# Designing a nanobody against ClpS

The target is the ATP-dependent Clp protease adaptor protein ClpS from Leptospiraceae.

Target sequence: MTGAGVSQPSILEETEVRPRRNDGPWKVVLWDDDFHTYEYVIEMLMDVCQMPWEKAFQHAVEVDTKKKTIVFSGELEHAEFVHERILNYGPDPRMSSSKGSMTATLEQ

Starting nanobody, numbered sequentially rather than by an antibody scheme: QLQLVESGGGLVQAGGSLRLSCTASGSQGISGWFRQGPGKEREFVAVILWRGGTTYYVDSVKGRFTISRDNAKNTLYLQMNSLKSEDTAVYYCAAVGSGPYNRLYWGKGTRVTVSS

Every structure and binding outcome here comes from computation, not measurement.

## Design 1: G29S and R51S

Say we engineer G29S and R51S into the starting binder, our reference. Gain, loss, or no real change in binding?

Prediction: Gain. Neither original residue has a steady contact with the target. Afterward, S29 just grazes target E39, and S51 still has no partner. The contacts do little to explain the gain, and neither change can be credited alone. Both carry forward into the new reference.

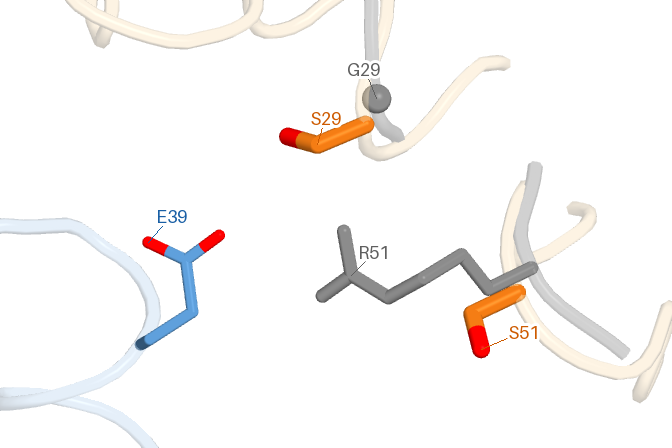
G29S and R51S with target E39, showing old side chains in gray, new ones in orange and target residues in blue. The close-ups each come from a single predicted structure, whose polar contacts are dashed; the text goes by what most predictions agree on, which may be fewer bonds.

## Design 2: V96M

Gain, loss or no change from V96M?

Prediction: Loss. Methionine rests against target Y38, as valine does, but the surroundings change. Binder N102 loses target T37 and its hydrogen bond to the Y38 backbone, while binder L104 loses its backbone hydrogen bond to target D64. Although binder W106 gains packing, the longer side chain may crowd the loop it belongs to. The reference stands.

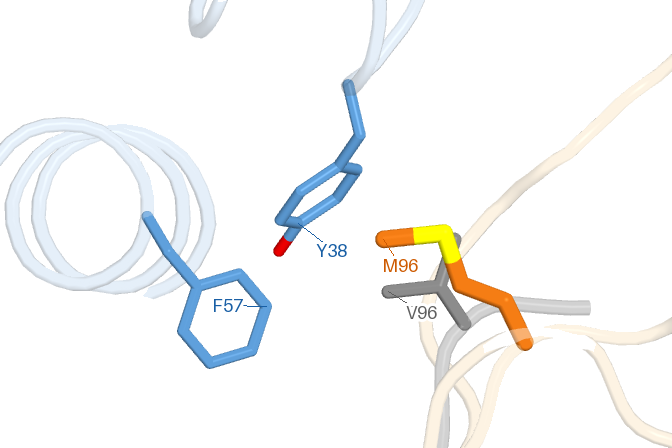
V96M with target Y38 and F57.

## Design 3: I30M and L49Y

Is the interaction with the target likely to be reinforced by I30M and L49Y?

Prediction: No, likely left as is. Binder position 30 trades target W53 and F57 for E39 and I42. Y49 keeps leucine's contact with target W53 and adds a hydrogen bond to it. Elsewhere, binder F44 exchanges target Q58 for W53, and some packing against target V61 and E54 disappears. Gains and losses plausibly cancel, and neither change is kept.

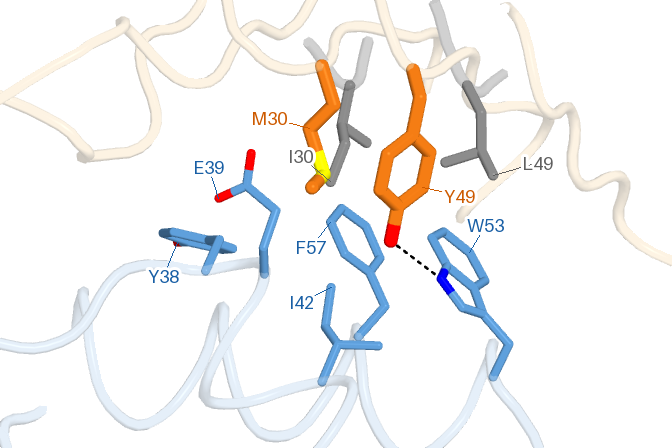
I30M and L49Y with target Y38, E39, I42, W53 and F57.

## Design 4: V96A

Say we build V96A into the binder. Gain, loss, or no real change?

Prediction: Gain. Alanine gives up valine's contact with target Y38, but binder Y101 now lies against that residue and forms a backbone-to-backbone hydrogen bond with it. Binder P100 also meets target R94, while binder N102 releases target T37, Y38 and E39.

With methionine worse than valine and alanine better, a small side chain here seems to give the loop room to settle. V96A joins the reference.

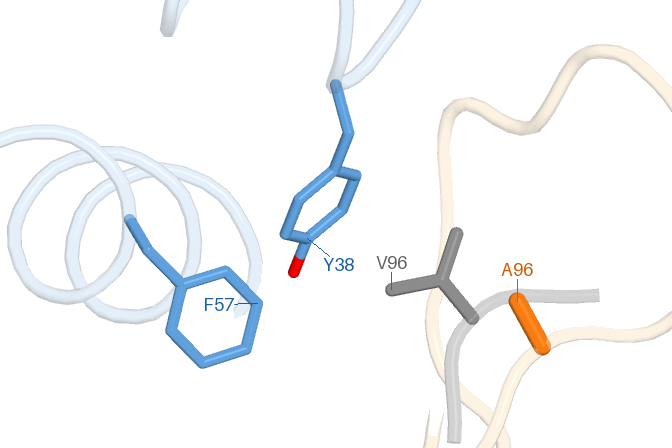
V96A with target Y38 and F57.

## Design 5: P100G and Y101P

Gain, loss or no change from P100G with Y101P?

Prediction: No real change. Binder position 100 leaves target R94 and only brushes H36, T37 and M95. Position 101 gives up target Y38 and E39 to sit against D34 and M95. The whole binder shifts, breaking the salt bridge from its E41 to target K66, but its N102 gains a backbone hydrogen bond with target H36, and its I30 and A96 reach target Y38. This different arrangement appears to repay what it costs. The reference is unchanged.

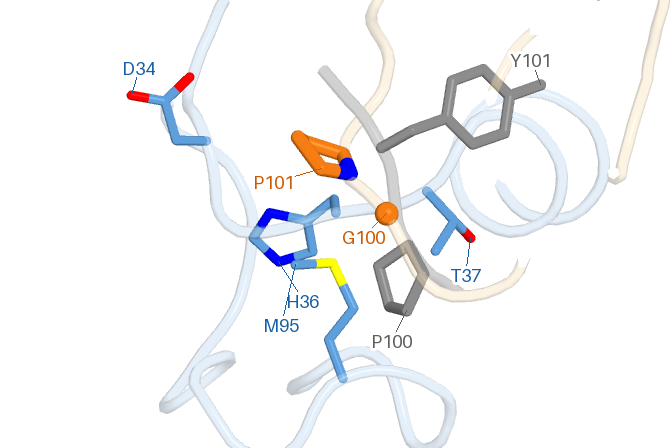
P100G and Y101P with target D34, H36, T37 and M95, the old binder superimposed on the new pose.

## Design 6: Y101P and R103K

Are Y101P and R103K likely to reinforce the interaction?

Prediction: No, likely undermined severely. In the reference, binder R103 forms salt bridges with target D32, D34 and D64 and a hydrogen bond to the D33 backbone. Lysine only skims target Y38 and D64, and P101 retains none of tyrosine's contacts. Lysine preserves the charge but lacks arginine's broad guanidinium group, which can engage several acids at once. That may matter, though this pair alone cannot apportion the loss. Both changes are dropped.

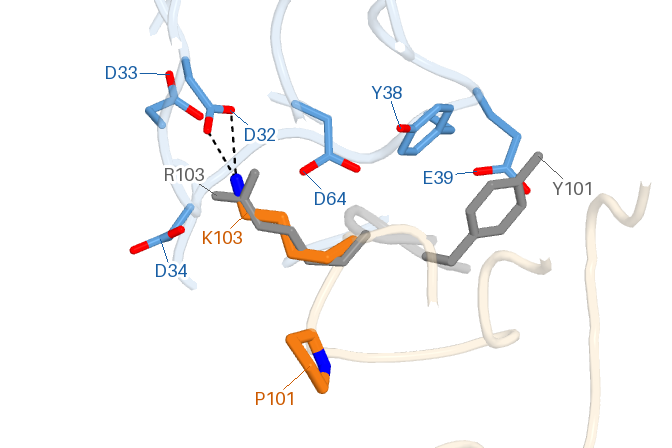
Y101P and R103K with target D32, D33, D34, Y38, E39 and D64.

## Design 7: P100G

Suppose we introduce P100G alone. Gain, loss, or no real change in binding?

Prediction: Loss. Proline's contact with target R94 gives way to a faint touch on T37, and neighboring binder Y101 stops packing against target Y38 and E39. Proline restricts a backbone whereas glycine frees it, so P100 may help hold its neighbor in position. The reference keeps proline.

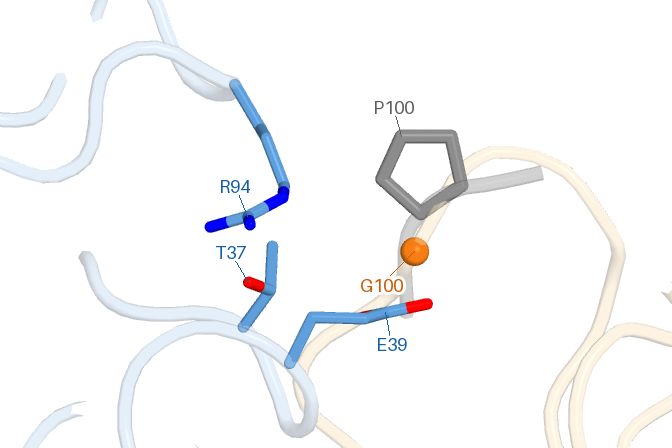
P100G with target T37, E39 and R94.

## Design 8: Y56H and Y101L

Gain, loss or no change from Y56H with Y101L?

Prediction: Loss. Histidine keeps tyrosine's contact with target W53 and replaces packing against E54 with a hydrogen bond. L101, however, has no lasting hold on target Y38 or E39, and binder P100 loses target R94. The contacts point toward position 101, but this design does not separate the two changes. Neither carries forward.

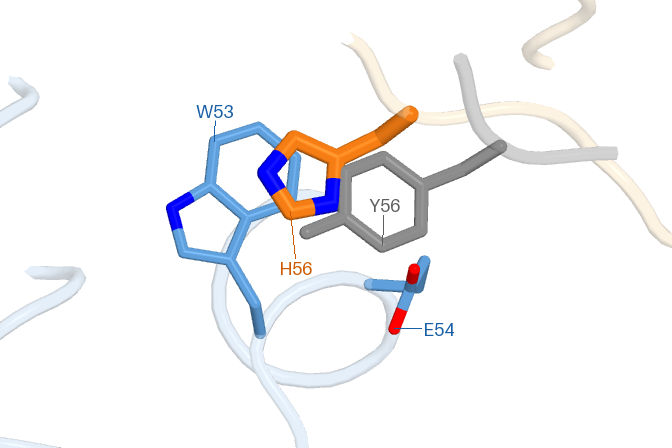
Y56H with target W53 and E54.

## Design 9: Y101I

Is the interaction likely to be reinforced by Y101I?

Prediction: No, likely much weakened. Isoleucine loses both the packing against target Y38 and E39 and the backbone hydrogen bond to Y38. Binder P100 also parts from target R94. A branched aliphatic side chain seems a poor substitute for the flat ring, and even a backbone bond can depend on which side chain is attached. The reference stands.

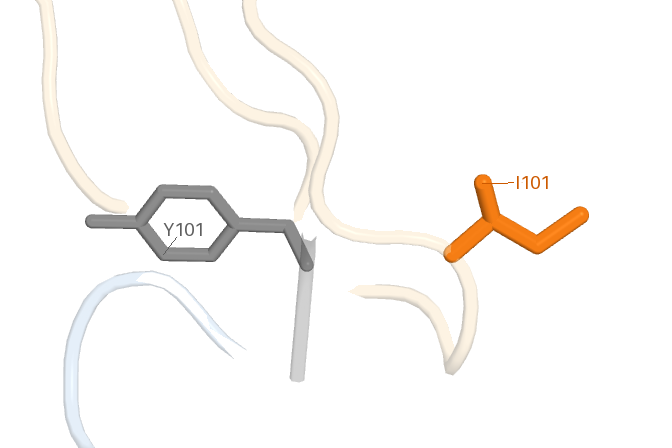
Y101I, with the old binder superimposed on the new pose and no target residue near enough to draw.

## Design 10: Y101P

Say we engineer only Y101P into the binder. Gain, loss, or no real change?

Prediction: A large loss. Proline has neither an aromatic ring nor a backbone NH, and it finds no steady partner in place of target Y38 and E39. Binder P100 loses target R94, and binder N102 loses its hydrogen bond to the target D34 backbone. The same change is tolerated beside P100G in design 5, perhaps because glycine lets the loop adopt another fit. Y101P is set aside.

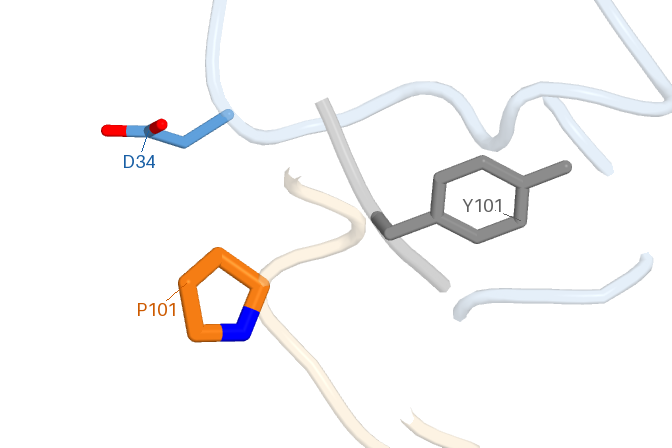
Y101P with target D34, the old binder overlaid on the new pose.

## Design 11: Y101L

Gain, loss or no change from Y101L by itself?

Prediction: A large loss. Leucine lets go of target Y38 and E39, and binder P100 again loses target R94. Binder N102 switches from target D34 to T37 and E39, apparently without making up the difference. Hydrophobicity alone seems insufficient at 101. The milder loss in design 8 hints that Y56H softens the damage, though its effect alone is unknown. Tyrosine stays.

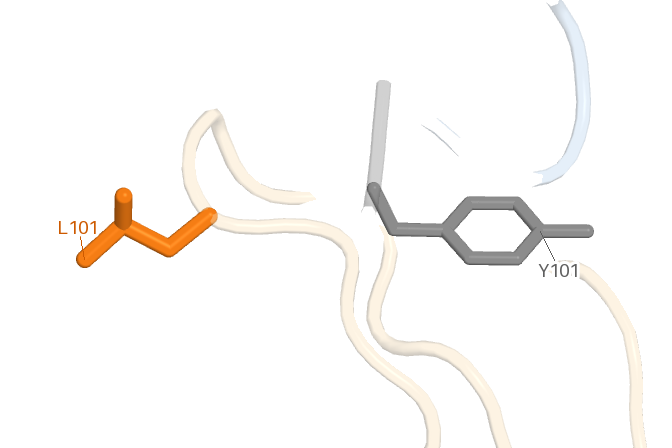
Y101L, with the old binder overlaid on the new pose and no target residue within drawing range.

## Design 12: P100G and R103K

Are P100G and R103K likely to strengthen the interaction?

Prediction: No, likely undermined severely. G100 loses target R94, and K103 replaces the salt bridges to target D32, D34 and D64 with glancing contacts. The binder shifts, and its E41 separates from target K66. Since P100G alone costs less, lysine probably adds to the harm, suggesting that positive charge is not enough here. Neither change is kept.

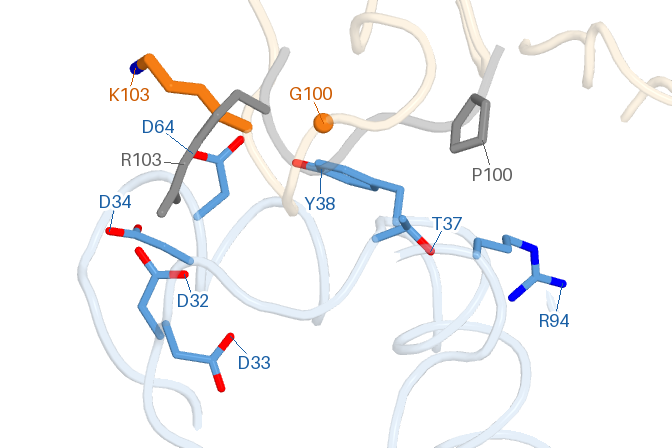
P100G and R103K with target D32, D33, D34, T37, Y38, D64 and R94.

## Design 13: L104F

Suppose we put L104F into the binder. Gain, loss, or no real change?

Prediction: A large loss. Leucine nestles against target Y38 while its backbone hydrogen-bonds to target D64. With phenylalanine, the binder cannot be placed reliably, so there are no new contacts to interpret. The rigid ring may be too bulky for this spot. The reference retains leucine.

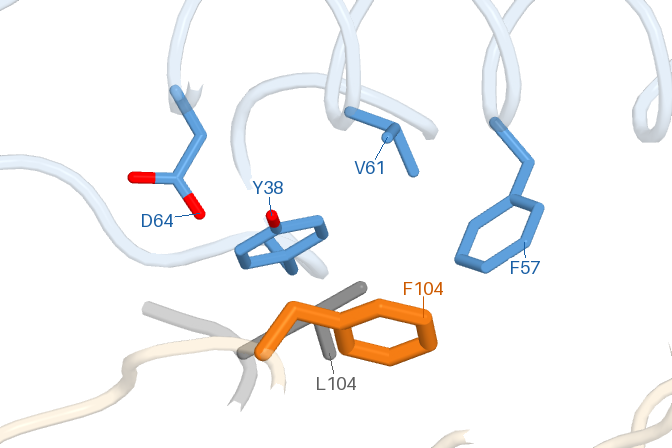
L104F with target Y38, F57, V61 and D64.

## Design 14: N102H and R103Y

Gain, loss or no change from N102H with R103Y?

Prediction: A large loss. In the reference, binder N102 hydrogen-bonds to the target D34 backbone and R103 bridges the target's aspartates. The altered complex is too uncertain to read contacts from. Removing a positive charge from an acidic patch is a plausible cause, but histidine may contribute too. Both changes are discarded.

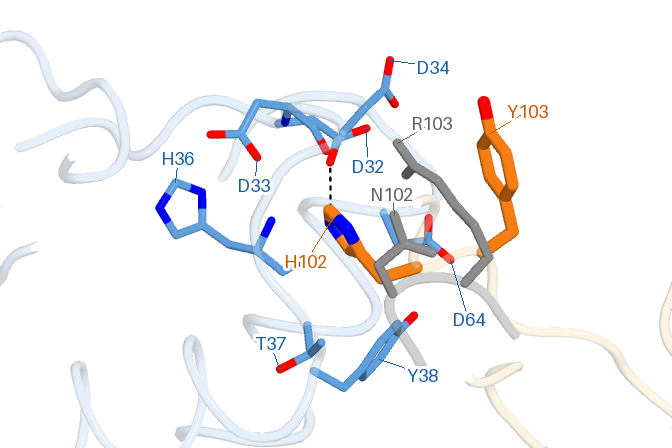
N102H and R103Y with target D32, D33, D34, H36, T37, Y38 and D64.

## Design 15: Y101Q

Is the interaction likely to be reinforced by Y101Q?

Prediction: No, likely undermined. Glutamine preserves the backbone hydrogen bond with target Y38 but loses the packing against Y38 and E39. Keeping that bond may explain why it costs less than isoleucine, leucine or proline alone, while the remaining loss suggests that the ring contributes too. The reference stands.

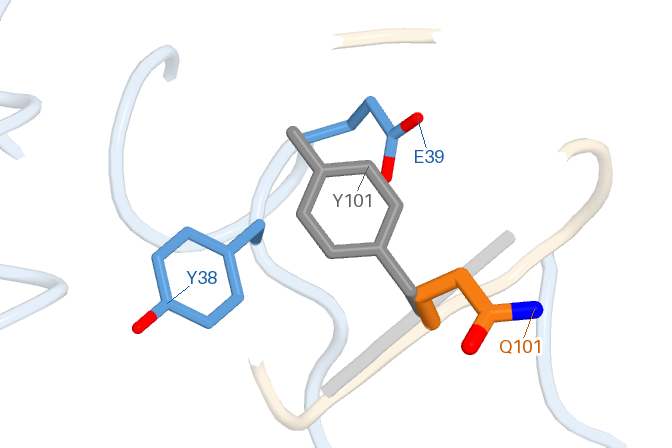
Y101Q with target Y38 and E39.

## Design 16: Y56P and Y101I

Say we engineer Y56P and Y101I together. Gain, loss, or no real change?

Prediction: A large loss. P56 still lies against target W53 and E54, but I101 abandons target Y38 and E39 and only brushes D34 and M95. Binder P100 loses target R94 as well. Y101I alone already costs heavily, and Y56P brings no evident rescue. Neither is kept.

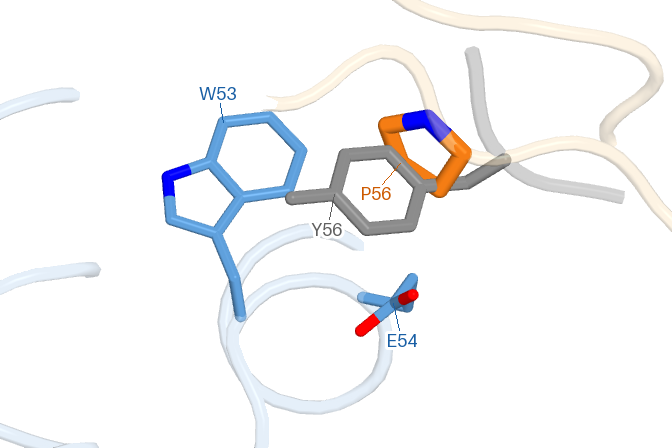
Y56P with target W53 and E54.

## The overall best: G29S, R51S and V96A

Design 4 is predicted to bind far better than the starting nanobody, and its interface is modelled with confidence.

Final sequence: QLQLVESGGGLVQAGGSLRLSCTASGSQSISGWFRQGPGKEREFVAVILWSGGTTYYVDSVKGRFTISRDNAKNTLYLQMNSLKSEDTAVYYCAAAGSGPYNRLYWGKGTRVTVSS

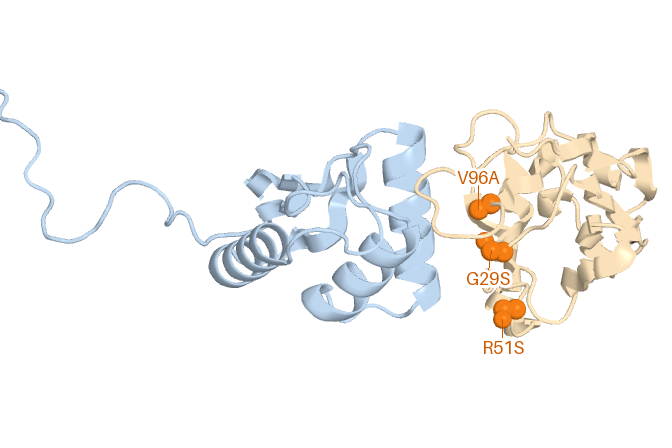
The whole final complex, with the target in pale blue, the binder in pale orange and the side chains changed by G29S, R51S and V96A as orange spheres.

## What does this target want from a binder?

The predictions favor a closely fitted binder loop at positions 100 to 104: proline at 100 against target R94, tyrosine at 101 on target Y38 and E39, arginine at 103 among target D32, D34 and D64, and leucine at 104 beside target Y38. Hydrogen bonds involving the backbone, including one from binder N102 to target D34, complete the fit. A small residue at binder position 96 appears to make room for it.

Around this loop, hydrophobic and aromatic binder residues I30, F34, F44, V47, L49, Y56 and W106 cover the target's helical face around W53, F57, V61 and T65, while binder E41 pairs with target K66. Binder positions 30 and 49 tolerate methionine and tyrosine together, and the serines at 29 and 51 are favored as a pair.

The predictions argue against more bulk at 96 or 104, glycine alone at 100, a lone swap of Y101 for an aliphatic residue, proline or glutamine, and combinations that replace R103, even with lysine. They also favor judging neighboring changes together, since two that each hurt alone can break even as a pair.